Engineer: A tryptophan stands out in a loop of this site, on the MATH domain of rat ubiquitin carboxyl-terminal hydrolase 7. Our binder is a nanobody, numbered sequentially.

Target: EATFQFTVERFSRLSESVLSPPCFVRNLPWKIMVMPRFYPDRPHQKSVGFFLQCNAESDSTSWSCHAQAVLKIINYRDDDKSFSRRISHLFFHKENDWGFSNFMAWSEVTDPEKGFIDDDKVTFEVFV

Starting binder: QVQLQESGGGLVQAGGSLRLSCTYSGQSLSNYLIGWFRQAPGKERETVATIEWSTGDTQYADAVKGRFTISRDNAKDTVYLEMNSLKPEDTAVYYCASLNLRRSSFPYENWGQGTQVTVSS

A model of the two together, with the target as the first chain:
């Protein structure tokens, strides 16, 4: 079990997926994956995609790990207002990430009055 | 694995109505976006309407707004496309497909075999 964080800078300008450095848990590398997300055919409805990725760079097909995790976006003004969601998933080479395409509305995370973004930075946390 | 099957296609006169069904088997749809798509001869497949199963949120292509309605029936694991005021340009093979909102990869998958809709004058 471990907790690790990843701060995405210039968050309002994020246009592609970003990955955190790996955190090793149970001898497997875990990464936070963050991206701007649009539902198909809904270009005006932007969300924060937030996923936990496991062992994606390995060519091995023989690994697996069932994990429960808490995915959280940190509220820097008040941690009681941080937003989290839980996952439970069997990670293996064909399903090496799991999370939420619509973790939070983009407009909510990027609203300077909400406490999630500071100096255009947003901090993501995983407890796995 | 998730499997989808379309039904309800047929020949209908312009101005008429038709209801397509997309029946789902396998896992629950709660993590999915379900879409209706169509492909006319010589054209690329295009999105017609989508519904997010868990919320009921819908989206429509401009060409069908006000004429088509996408809906769901939780008890029957079925997604419907009600097509009203049909036009000859609605003639196409209609497909349903699903998208898993929990994975970072975002392709529509689990495509059905399609059902032909033909609208005559």
């Amino acid at each position: 079990e471990a907790t690790f964080q990843f701060t995405v800078e210039r968050f309002s300008r994020l246009s592609e997926s970003v990955l955190s450095p790996p955190c090793f848990v149970r001898n497997l590398p875990w990464k936070i994956m963050v991206m701007p997300r649009f539902y198909p055919d809904r270009p005006h409805q932007k969300s924060v995609g937030f996923f936990l990725q496991c062992n994606a760079e390995s060519d091995s097909t023989s690994w697996s790990c069932h994990a429960q995790a808490v995915l959280k976006i940190i509220n820097y003004r008040d941690d009681d207002k941080s937003f989290s969601r839980r996952i439970s998933h069997l990670f293996f080479h064909k399903e090496n990430d799991w999370g939420f395409s619509n973790f939070m509305a983009w407009s909510e995370v990027t609203d300077p009055e909400k406490g999630f973004i500071d100096d255009d930075k947003v901090t993501f946390e995983v407890f796995v | 694995q998730v499997q989808l099957q379309e039904s309800g296609g047929g020949l209908v006169q312009a101005g008429g109505s038709l209801r397509l069904s997309c029946t789902y088997s396998g896992q629950s749809l709660s993590n999915y976006l379900i879409g209706w798509f169509r492909q006319a001869p010589g054209k690329e497949r295009e999105t017609v309407a989508t519904i997010e199963w868990s919320t009921g949120d819908t989206q429509y292509a401009d060409a069908v707004k006000g004429r088509f309605t996408i809906s769901r029936d939780n008890a029957k694991d079925t997604v419907y496309l009600e097509m009203n005021s049909l036009k000859p340009e609605d003639t196409a093979v209609y497909y349903c497909a699903s998208l898993n909102l929990r994975r970072s990869s975002f392709p529509y998958e689990n495509w059905g075999q399609g059902t032909q809709v033909t609208v005559s004058s």

Analyst: That is target Trp98, which the binder's CDR3 lies against, while CDR2 meets the target loop from Tyr39 to Arg42. All structures and binding effects here are computed, not measured.

Engineer: Take the start as the reference. If T50P+Y108K were the only difference, would binding stay the same?

Analyst: No, it is predicted to decrease. Pro50 touches target Asp41 but cannot make threonine's hydrogen bond to Arg42, and Lys108 gives up tyrosine's contact with target Pro40. Either loss could matter.

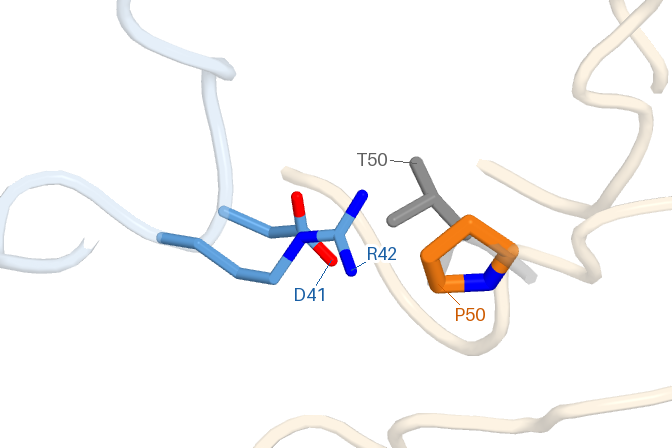
T50P beside target Asp41 and Arg42, with the old side chain gray, the new one orange and the target blue. Only one of the repeated predictions is pictured each time, with dashes for its possible hydrogen bonds; the text counts only contacts that most of the models share.

Engineer: Is L99R+R102K+Y108A predicted to strengthen or weaken binding?

Analyst: To weaken it. In the reference, binder Leu99 and Tyr108 rest on target Pro40, and binder Arg102 on target Trp98 and Phe100. The variant has no reliable pose, so its contacts cannot explain the drop.

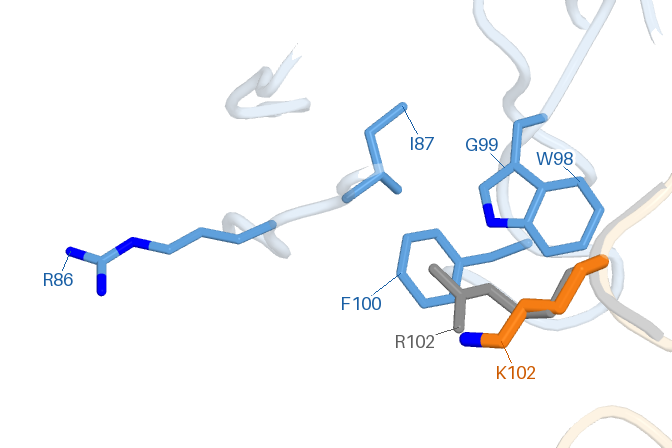
R102K with target Trp98, Gly99 and Phe100.

Engineer: Assume S104P is introduced. Does binding drop?

Analyst: No, it is predicted to stay about level, so serine stays. Binder Ser104 sits against target Met33 and Phe51 and hydrogen-bonds to Arg37 and Asp97. Proline loses the Asp97 bonds but adds packing on Met35 and Asp97, perhaps an even trade.

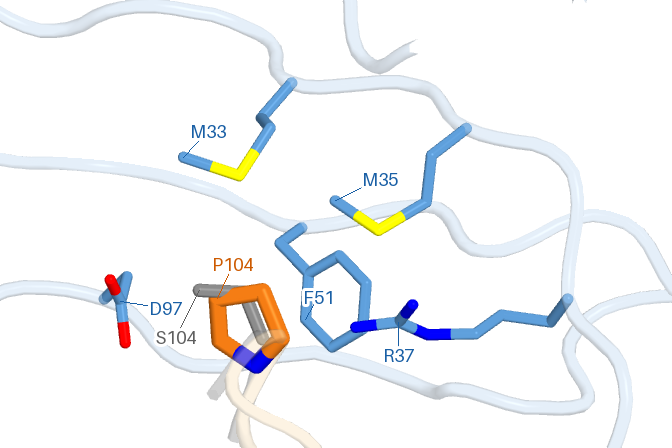
S104P among target Met33, Met35, Arg37, Phe51 and Asp97.

Engineer: How would binding shift with I51Y?

Analyst: It is expected to strengthen, and this becomes the reference. Both side chains only graze target Arg42, so the contacts don't explain the gain.

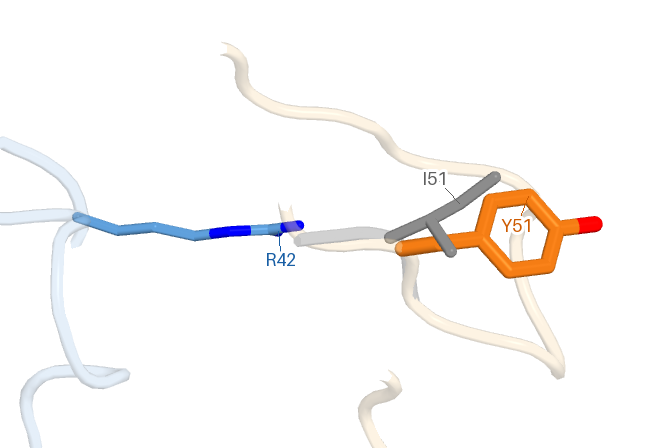
I51Y near target Arg42.

Engineer: Would an S104E variant lose grip?

Analyst: Yes, its modelled grip loosens sharply. Glutamate still touches target Met33 and Phe51, but replaces serine's side-chain bond to Asp97 with a nearby negative charge. Repulsion is the likely cost.

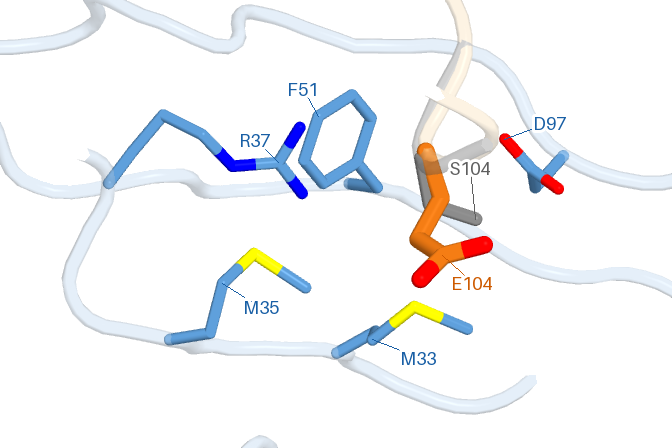
S104E with target Met33, Arg37, Phe51 and Asp97.

Engineer: Quick check on L33Y+L101Y+F106E: gain, loss or wash?

Analyst: A large predicted loss, with a shifted pose. Glu106 forms a salt bridge with target Arg37 but abandons phenylalanine's packing on Tyr39, Pro40 and Ser101. Binder Tyr33 trades target Pro40 for Arg42, and binder Tyr101 keeps only its hydrogen bonds. The new charge pair apparently cannot repay so much lost packing.

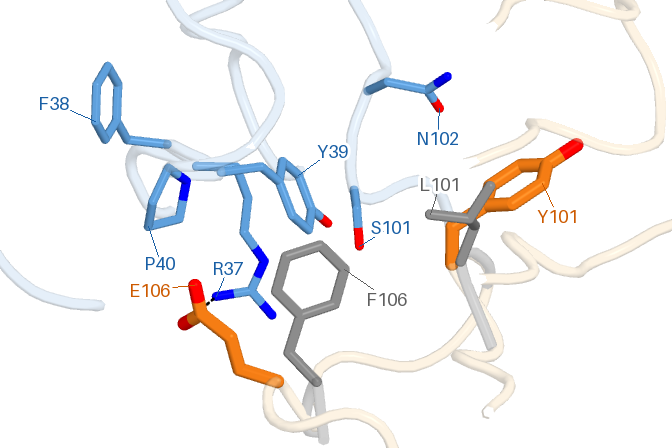
L101Y and F106E with target Arg37, Tyr39, Pro40 and Ser101.

Engineer: With Y51D+T58E+S104N, would binding remain the same?

Analyst: No, it is predicted to fall. Binder Asn104 reaches target Met35 and bonds to Arg37, but lacks serine's side-chain bond to Asp97. Binder positions 51 and 58 hardly contact the target before or after. Undoing the helpful Tyr51 may contribute.

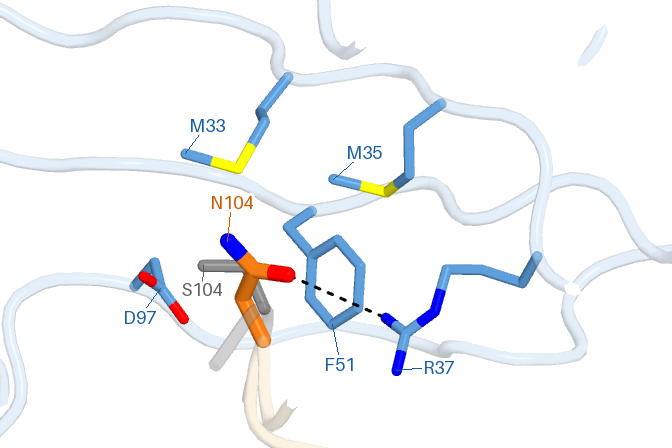
S104N with target Met35, Arg37 and Asp97.

Engineer: Does L33I+T58V+F106M strengthen or weaken binding?

Analyst: The prediction is weaker. Binder Ile33 loses leucine's hold on target Tyr39 and Pro40, Met106 retains only target Arg37, and Val58 makes no lasting contact. Greasiness alone seems insufficient here, so shape probably matters.

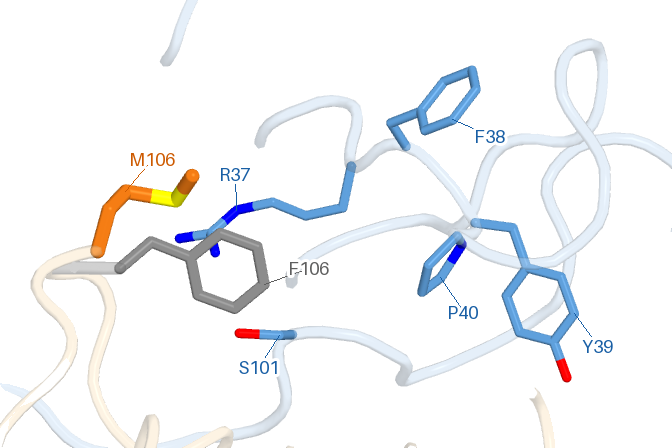
F106M with target Arg37, Tyr39, Pro40 and Ser101.

Engineer: Suppose L33T+L101F+S104E goes in. Does binding drop?

Analyst: Yes, it is predicted to drop steeply. No dependable pose emerges for comparing contacts, though S104E alone is already very costly.

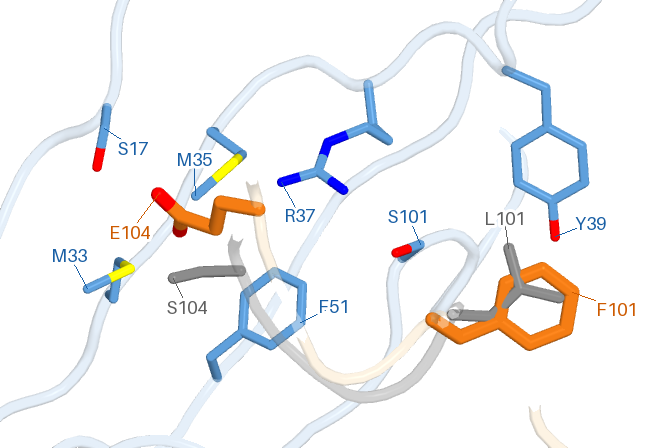
L101F and S104E laid onto the reference pose, near target Met33, Tyr39, Phe51 and Ser101.

Engineer: How would binding move with N100H+Y108W?

Analyst: It would probably not shift, and the reference stands. Binder His100 leans on target Trp98, which asparagine only brushes, and Trp108 covers target Pro40 as tyrosine does. The added contact brings no evident benefit.

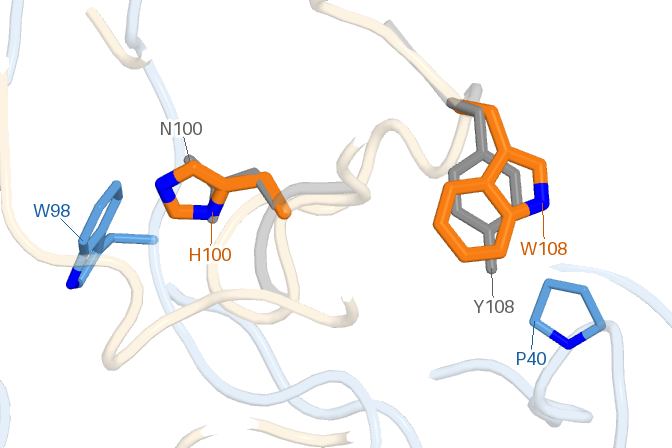
N100H and Y108W with target Trp98 and Pro40.

Engineer: Would R102L loosen the grip?

Analyst: Yes, in the prediction. Leucine still lies on target Trp98 and Phe100 and keeps the backbone pairing with Gly99. It cannot make arginine's additional hydrogen bond to the Gly99 backbone, which suggests that the polar tip matters.

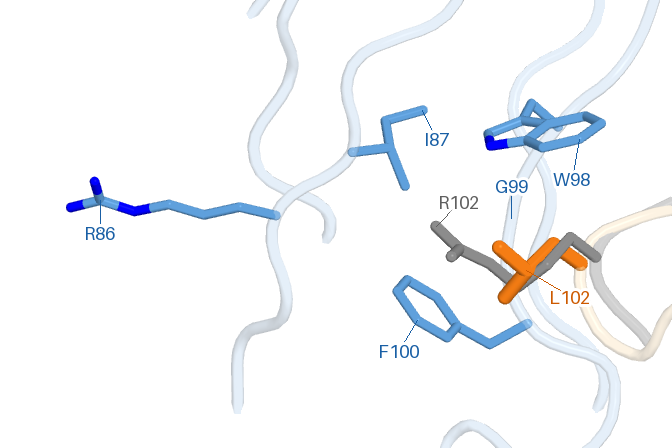
R102L with target Trp98, Gly99 and Phe100.

Engineer: N31D+L33A+S104P: gain, loss or wash?

Analyst: A predicted loss. Binder Ala33 no longer reaches target Tyr39 or Pro40, while Asp31 skims target Trp98 as asparagine does. Pro104 again adds target Met35 and is about neutral alone, so the shortened residue 33 is the likeliest cause.

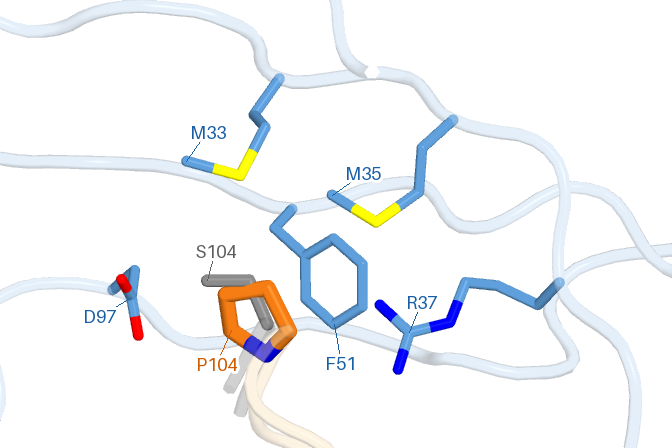
S104P with target Met33, Met35, Phe51 and Asp97.

Engineer: If N31D+Q59N+Y108W were the only difference, would binding hold steady?

Analyst: No, it is predicted to increase, and all three edits enter the reference. Binder Gln59 rests on target Arg42, whereas the shorter Asn59 touches Asp41 and hydrogen-bonds to its backbone. Asp31 and Trp108 keep their predecessors' contacts. The new bond is a plausible cause, but no candidate isolates it.

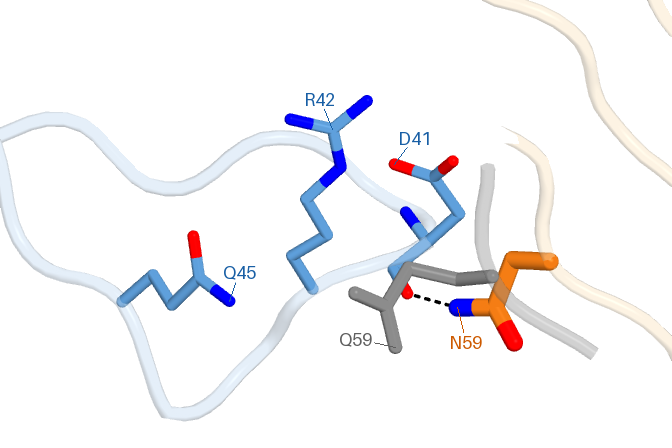
Q59N with target Asp41, Arg42 and Gln45.

Engineer: Is S104L+E109K expected to strengthen or weaken binding?

Analyst: To weaken it greatly. Leu104 adds target Met35 but has no hydroxyl for Asp97, and its bulk may disturb the fit. Binder position 109 has no stable contact either way, though its charge reversal could still contribute.

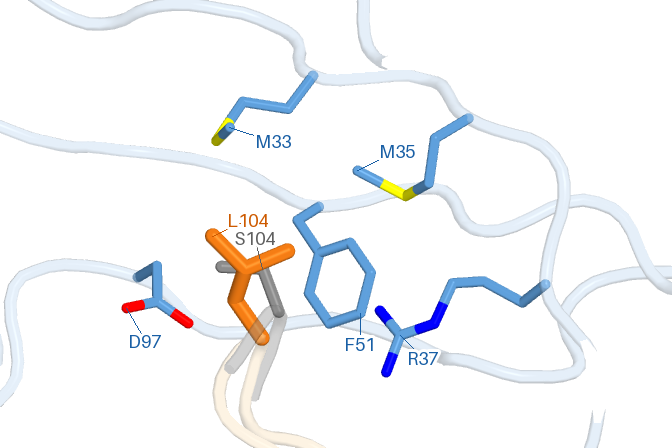
S104L with target Met33, Met35, Phe51 and Asp97.

Engineer: Assume T50Y+N59Y is introduced. Does binding drop?

Analyst: No, it is predicted to rise, making this the reference. Both old side chains engage target Asp41. Now binder Tyr50 lies against target Pro40 and Arg42, hydrogen-bonding to the Pro40 backbone and to Arg42, while Tyr59 spans Asp41 and Arg42. Broad rings with polar tips seem to suit this charged loop, though the credit belongs to the pair.

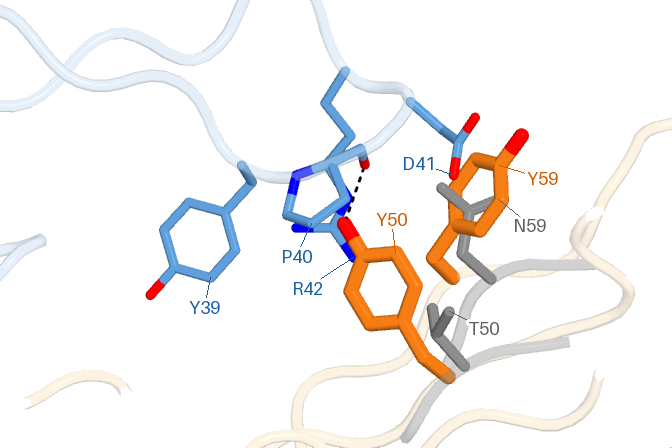
T50Y and N59Y along target Tyr39, Pro40, Asp41 and Arg42.

Engineer: How would binding shift with L101H+S104M+F106H?

Analyst: It would likely weaken. Binder His101 keeps the hydrogen bonds to target Ser101, and His106 keeps contact with target Arg37 and Ser101. Met104 gains target Met35 but loses serine's side-chain bond to Asp97, again hinting that bulk there doesn't pay.

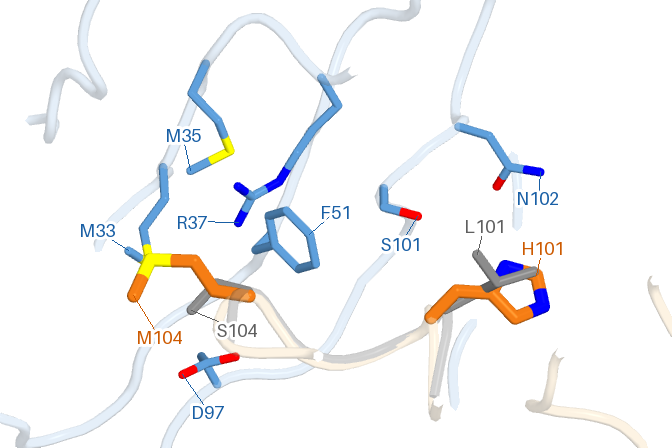
S104M and L101H with target Met35, Asp97 and Ser101.

Engineer: Would E52S+Y59R+R103F lose grip?

Analyst: Yes, the computed grip loosens greatly. Ser52 forfeits glutamate's hydrogen bonds to target Tyr39 and Asn102. Arg59 bonds to target Gln45 but brings positive charge near Arg42, which binder Tyr50 also lets go. Phe103 keeps target Trp98 and adds Glu95 and backbone bonds, apparently too little compensation.

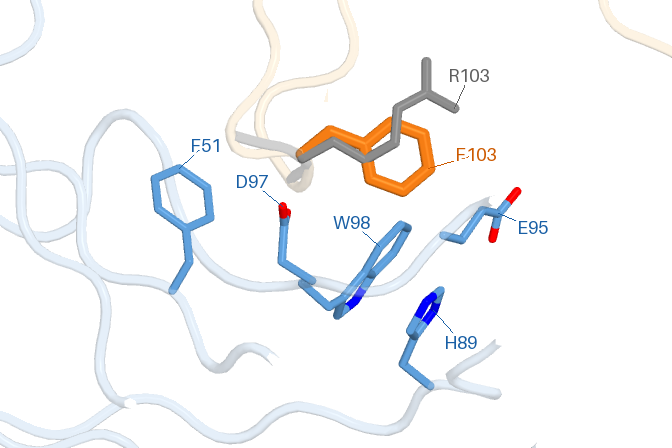
R103F with target Glu95, Asp97 and Trp98.

Engineer: And Y50T+R102N+F106W: gain, loss or wash?

Analyst: A large predicted loss. Thr50 gives up tyrosine's packing and bonds at target Pro40 and Arg42. Binder Asn102 keeps the bonds to target Gly99 but loses Phe100. Trp106 spreads onto target Phe38, Tyr39 and Pro40, yet does not rescue the combination.

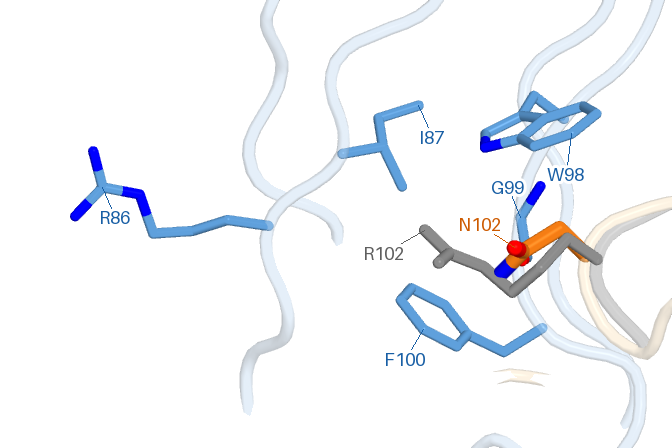
R102N with target Trp98, Gly99 and Phe100.

Engineer: Which design comes out best overall?

Analyst: The one carrying N31D+T50Y+I51Y+Q59Y+Y108W, predicted to bind far better than the start, with a confidently modelled interface.

Final binder: QVQLQESGGGLVQAGGSLRLSCTYSGQSLSDYLIGWFRQAPGKERETVAYYEWSTGDTYYADAVKGRFTISRDNAKDTVYLEMNSLKPEDTAVYYCASLNLRRSSFPWENWGQGTQVTVSS

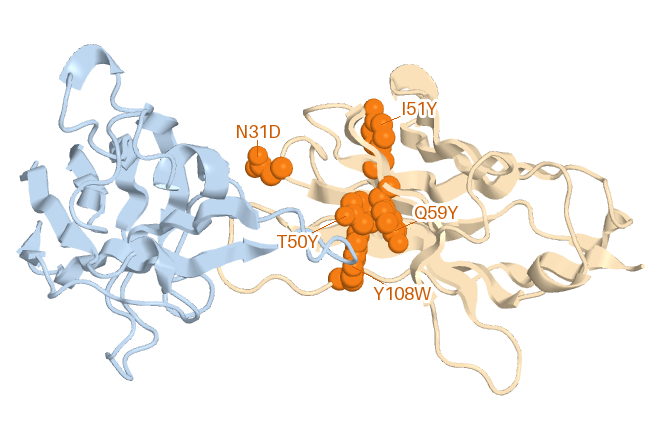
The final complex, target pale blue and binder pale orange, with changed side chains as orange spheres.

Engineer: So what does this target want?

Analyst: Around the target's Tyr39 to Arg42 loop, the predictions favor tyrosines at binder 50 and 59, leucine at 33, glutamate at 52 and an aromatic ring at 108. They also favor binder Tyr51, for reasons the contacts leave open.

In CDR3, they favor keeping the backbone bonds from binder 101 and 102 to target Ser101 and Gly99. Arginine suits 102, probably because it both covers target Trp98 and Phe100 and offers a hydrogen bond. Position 104 prefers something compact, serine or proline, and no candidate improves on Phe106 against target Arg37.

They most clearly disfavor negative charge beside target Asp97. On the weaker evidence of combined edits, they also disfavor bulk at binder 104, positive charge beside target Arg42, and stripping the packing from target Tyr39 and Pro40.